Side-chain swaps in a minibinder against a Herbaspirillum CsbD-like protein

The target was a CsbD-like domain-containing protein from Herbaspirillum.

Target sequence: MNKDQLAGNLKIALGRLHENLAKVSGDQSRRRHALQLQEAGEVQRTIGNAREIIKDSIKHAAKQHMSA

Starting binder sequence: ISATAREAIEEGLRFARYIERLVDEAERMGVDPDDIEEIEREINKARGLLDEAADSTDEREATKKIEAANIKLIRVVERWGRLVD

The predicted pose of the binder on its target:
Amino acid sequence: MNKDQLAGNLKIALGRLHENLAKVSGDQSRRRHALQLQEAGEVQRTIGNAREIIKDSIKHAAKQHMSA
Amino acid sequence: ISATAREAIEEGLRFARYIERLVDEAERMGVDPDDIEEIEREINKARGLLDEAADSTDEREATKKIEAANIKLIRVVERWGRLVD
């Protein structure tokens, strides 16, 4: 897990926790903030996932040269 | 207790377990062991509050414990986010 994946996952968890609290307390303003936080976290995690795919592609390309 | 409270307890416990798994990643990223211990201690306190809420027969008492547990987990995640940021 890279830094962007971890930060993104933390933001998603934070947004879910705020959503859970908003549900119990009935605070619509908190619910809207929670949804925005989750969206930001999903974007950041997607960036992290793309970086892992790039790293894996480099490793896979290196492996293919072994048989040449 | 209500279905809403029961759902909130289950979600809180799921997030507590998820955050604990992320603690292992924080150790690999070089987060201070003292911060790790405090994070784990706070997660355990939140889990205890959720367990108490699950055993409660008073809806208002259960709701307060659920809120306290969620607030504690929020503070843990916010603190942790600053450490990895």

All structures and effects on binding described here are computed predictions, plausible but not measured.

In round 1, the predicted interaction with the target was unaffected by A8L. Binder Ala8, in helix 1, had made a backbone hydrogen bond to target Asn20, whereas leucine lay against Asn20 and Lys23. Elsewhere, binder Glu11 gained a salt bridge to target Arg16, while binder Asn70 lost its hydrogen bond to target Asn20. Gains and losses may have cancelled, and the starting design remained the template, the best design so far.

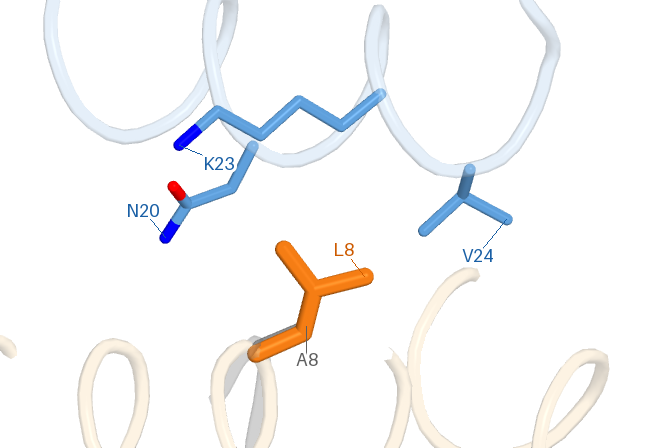
A8L beside target Asn20, Lys23 and Val24, with the old side chain in gray, the new one in orange and target residues in blue. Dashes in these pictures mark polar contacts in a single prediction; the description keeps to bonds found in a majority of the models.

Y18A, in round 2, was predicted to bind about as well as the template. Tyr18 in binder helix 1 had hydrogen-bonded to target Asn9 and rested on Ala13, while alanine made no lasting contact. Those interactions apparently contributed little, and the swap was not kept.

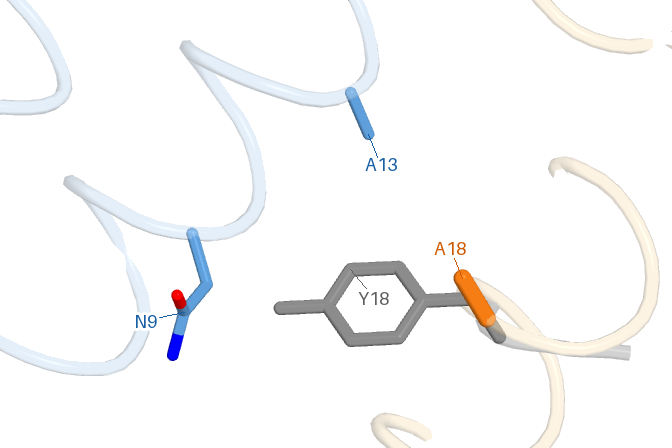
Y18A with target Asn9 and Ala13.

With E25Y/I74Y in round 3, the modelled complex appeared less stable than that of the template. Binder Glu25, in helix 1, had touched target Met1, and binder Ile74, in helix 3, had sat against target Leu14, Leu17 and His18. The variant could not be placed reliably on the target, and this round alone could not assign the loss to either tyrosine.

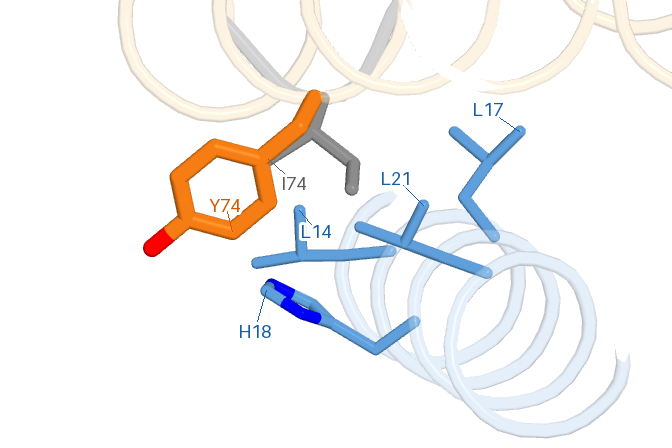
I74Y with target Leu14, Leu17, His18 and Leu21, the variant superimposed on the earlier design's pose.

Round 4 tested I19F/L73M, and predicted binding moved in neither direction. Binder Ile19 had only grazed target Leu17, whereas phenylalanine reached both Ala13 and Leu17. Methionine at binder position 73 covered target Leu17 as leucine had. Binder Tyr18 lost contact with target Ala13, and binder Glu78 with target Leu14, so packing seemed merely redistributed.

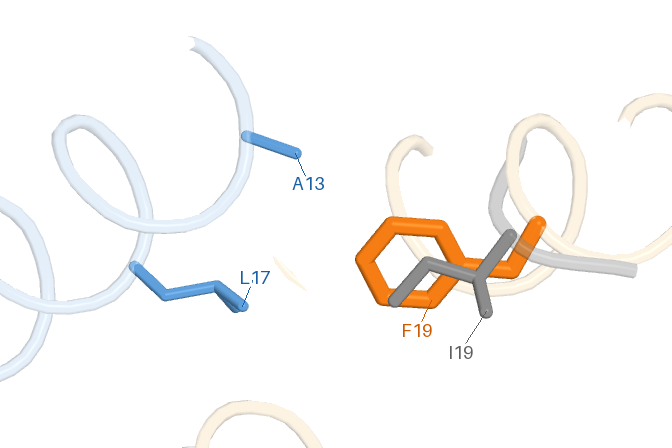
I19F with target Ala13 and Leu17.

Bearing T63R in round 5, the binder was predicted to engage the target more readily. Thr63 in binder helix 3 had rested on target Val24; arginine kept that contact and added a hydrogen bond to the Val24 backbone. Binder Ile66, Glu67 and Ile71 also gained contacts with target Val24, Ser25 and Leu21, respectively. A long hydrogen-bond donor plausibly anchored this end of the interface. The variant became the template.

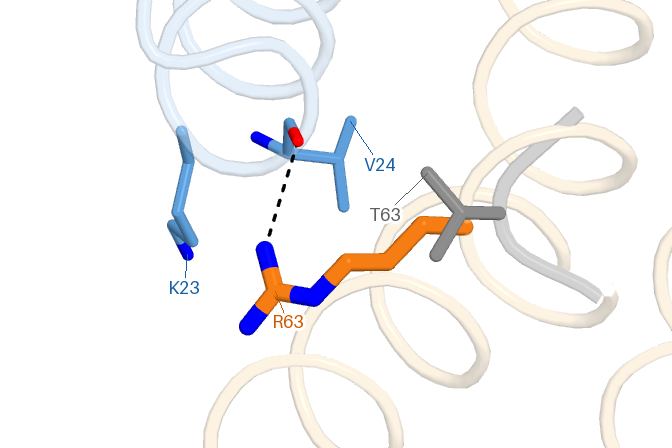
T63R with target Lys23 and Val24.

In round 6, A8L/F15A left the computed interaction essentially unchanged. Binder Leu8 traded the backbone hydrogen bond to target Asn20 for contact with Lys23 and Val24. Binder Phe15 had covered target Arg16 and Leu17, but alanine reached only Leu17. Either the ring was dispensable or its loss was offset, perhaps by a new salt bridge from binder Glu11 to target Lys23. Neither swap was retained.

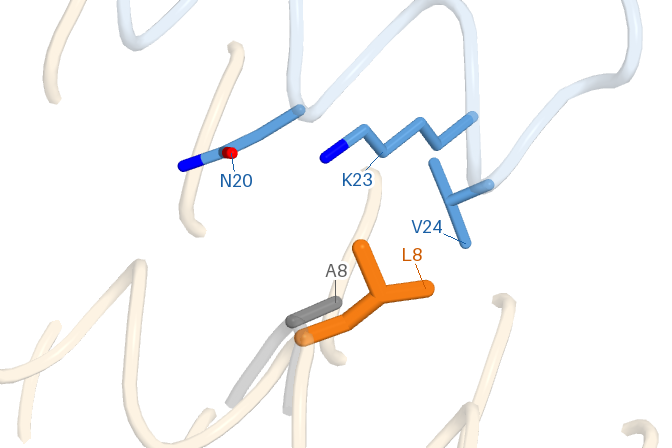
A8L with target Asn20, Lys23 and Val24.

Relative to the template, I74L in round 7 was expected to bind worse. Leucine met the same target residues as isoleucine, namely Leu14, Leu17 and His18, but binder Glu67 and Ile71 lost their contacts with target Ser25 and Leu21. As the two side chains are equal in size and similarly hydrophobic, the position of the branch may have mattered to the fit.

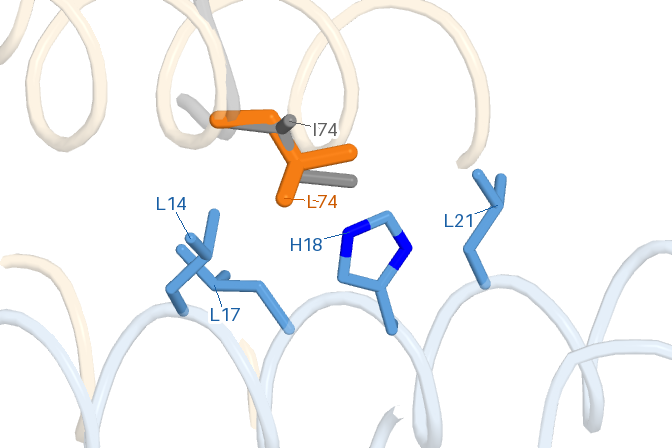
I74L with target Leu14, Leu17, His18 and Leu21.

Carrying I74R in round 8, the modelled complex appeared far less stable. No dependable binding arrangement emerged, so the arginine's contacts were unknown. A long, charged side chain presumably suited the largely nonpolar patch at target Leu14, Leu17 and His18 much less than isoleucine did.

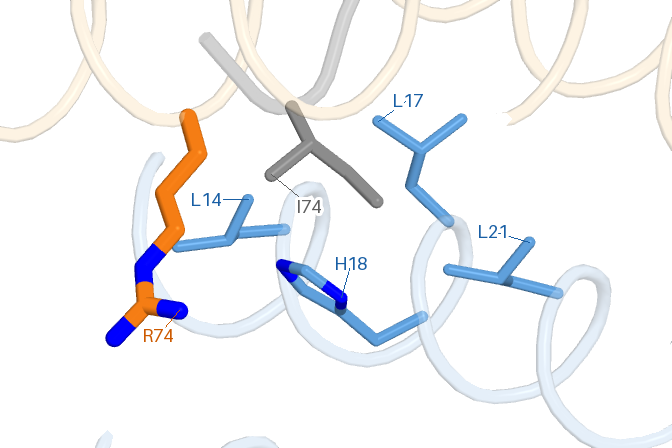
I74R with target Leu14, Leu17, His18 and Leu21.

Round 9 tested I74Y alone, and predicted binding moved downward. The binder's placement was again uncertain, but the bulky ring may not have fitted where isoleucine met the target helix. This swap could therefore have accounted for the loss in round 3, although the effect of E25Y remained unresolved.

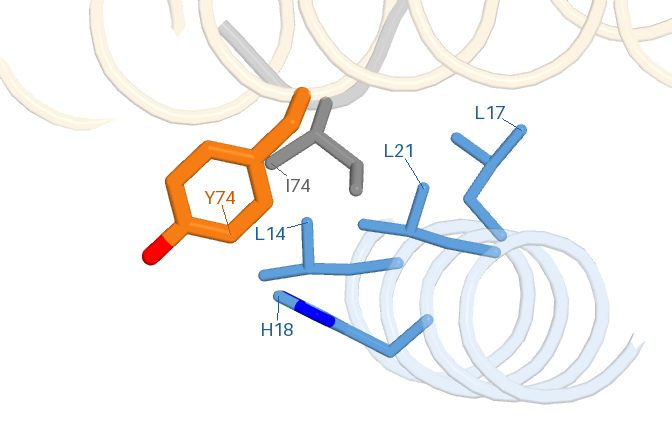
I74Y overlaid on the earlier design's pose, with target Leu14, Leu17, His18 and Leu21.

With I74V/V84E in round 10, the binder was predicted to engage the target less readily. Binder Val74 still touched target Leu14, Leu17 and His18, and binder Glu84, near the end of helix 3, touched target Leu6 as valine had. Binder Glu67 lost contact with target Ser25. Looser packing by the smaller valine, a charge beside a leucine, or both could have been responsible.

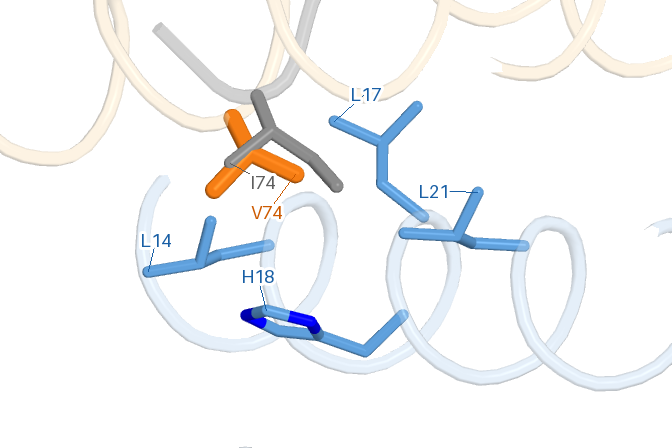
I74V with target Leu14, Leu17, His18 and Leu21.

Round 11 introduced W80L, and the predicted interaction benefited greatly. Tryptophan and leucine at this site in binder helix 3 both lay against target Leu10, and no other contact changed, so the contacts did not explain the gain. One possibility was that the smaller aliphatic side chain let the helices settle together more comfortably. The variant, now T63R/W80L, became the template.

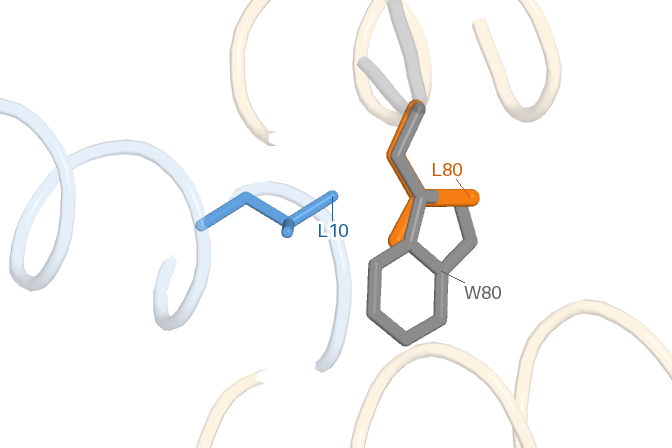
W80L with target Leu10.

Y18F, in round 12, was expected to bind much as the new template did. Removing the hydroxyl of binder Tyr18 abolished its hydrogen bond to target Asn9, while the ring stayed against Asn9 and also met Ala13. As with Y18A, the hydrogen bond seemed dispensable. Tyrosine was retained.

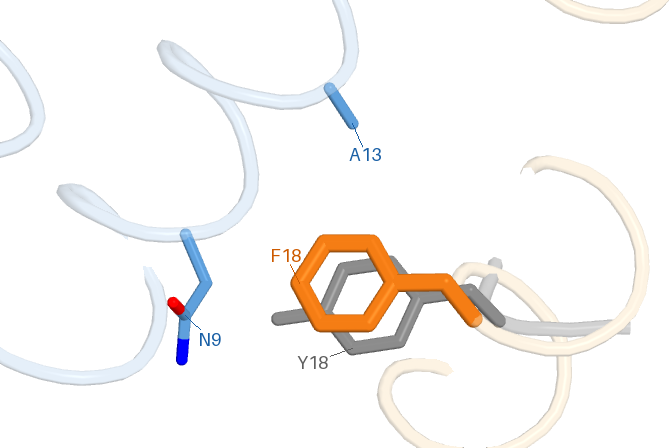
Y18F with target Asn9 and Ala13.

Carrying A26K/V84Q in round 13, the modelled complex appeared as stable as that of the template. Ala26 in binder helix 1 had scarcely reached target Leu6, and lysine now lay against it. Binder Val84 had contacted the same leucine, whereas glutamine found no consistent partner. One contact may have replaced the other, and the template stood.

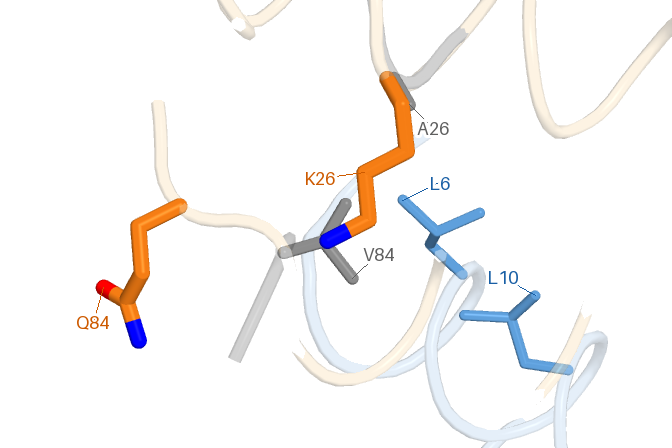
A26K/V84Q with target Leu6 and Leu10, the old binder superimposed on the new pose.

Round 14 tested L22V, and predicted binding declined. Leu22 in binder helix 1 had spanned target Met1, Leu6, Asn9 and Leu10, but valine reached only Leu6 and Leu10. Binder Met29 also lost contact with target Asn2. Valine was probably too short to fill this space near the target's amino terminus.

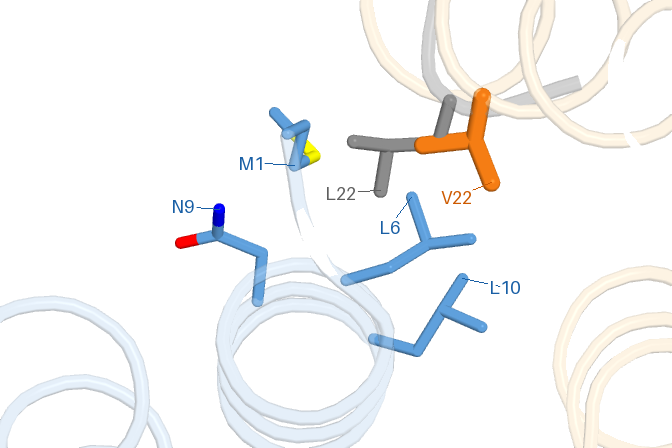
L22V with target Met1, Leu6, Asn9 and Leu10.

Bearing N70A/I74E in round 15, the binder was predicted to engage the target far less readily. Binder Asn70 had hydrogen-bonded to target Asn20 and lain against Asn20 and Leu21; alanine instead touched Leu17 and Leu21. Binder Glu74 kept contact with target Leu14 and hydrogen-bonded to His18, but lost Leu17. Binder helix 1 also lost its hydrogen bonds to target Asn9 and Asn20. A charge in the nonpolar patch was a likely cause, consistent with I74R, although the two swaps were not separated.

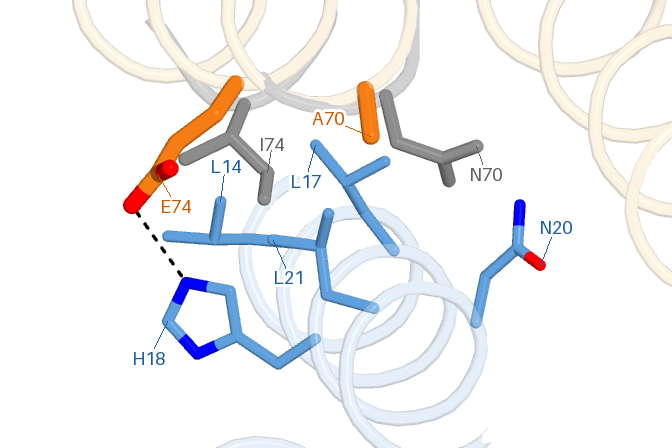
N70A/I74E with target Leu14, Leu17, His18, Asn20 and Leu21.

Round 16 introduced F15L/G81E, and the computed interaction benefited. Binder Leu15 covered target Arg16 and Leu17 as phenylalanine had. Gly81 in binder helix 3 had hardly met target Leu10, whereas glutamate rested against it. Binder Glu11 gained contact with target Asn20, though binder Arg14 came close to the like-charged target Arg16. Added packing and glutamate's greater helix propensity may have helped, but neither swap was tested alone. Both were kept.

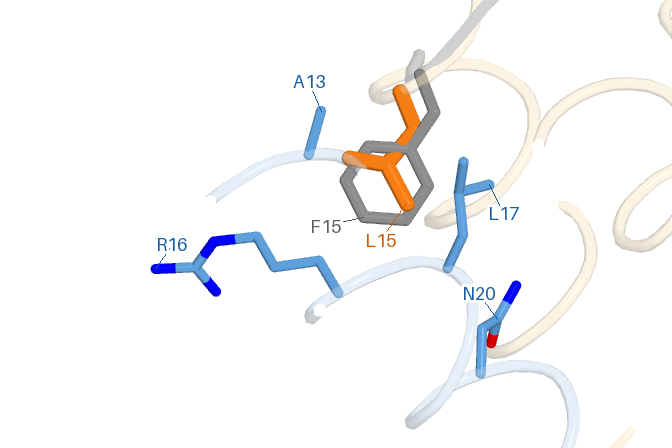
F15L with target Ala13, Arg16, Leu17 and Asn20.

The best design overall carried F15L/T63R/W80L/G81E. It was predicted to bind far better than the start, and its interface was modelled with confidence.

Final binder sequence: ISATAREAIEEGLRLARYIERLVDEAERMGVDPDDIEEIEREINKARGLLDEAADSTDEREARKKIEAANIKLIRVVERLERLVD

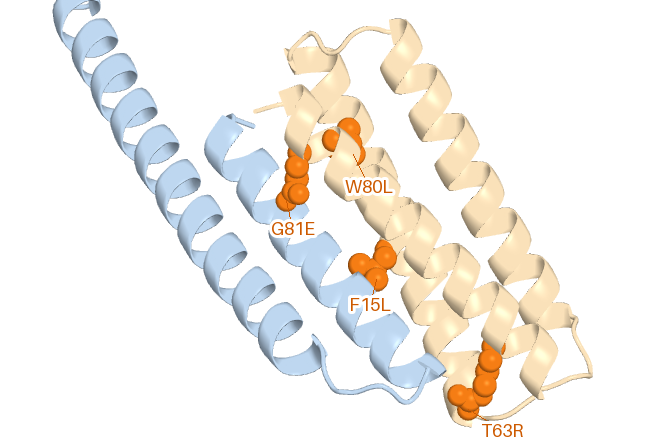
The whole final complex, with the target in pale blue, the binder in pale orange and side chains that differ from the start as orange spheres.

Taken together, the predictions favored a binder whose helices 1 and 3 laid mostly aliphatic side chains along target Leu6, Leu10, Leu14, Leu17 and Leu21. On the binder, position 74 did best with isoleucine, position 22 with the reach of leucine, and position 80 with leucine in place of tryptophan. Arginine, able to hydrogen-bond to the backbone of target Val24, was preferred at binder position 63, and binder Leu15 and Glu81 were favored as a pair. Binder position 18 was tolerant, and larger hydrophobic residues at 8 and 19 brought no net gain in the variants tried. The predictions argued against shortening binder Leu22 and against every tested replacement of binder Ile74, with the largest losses in variants that placed a charge there.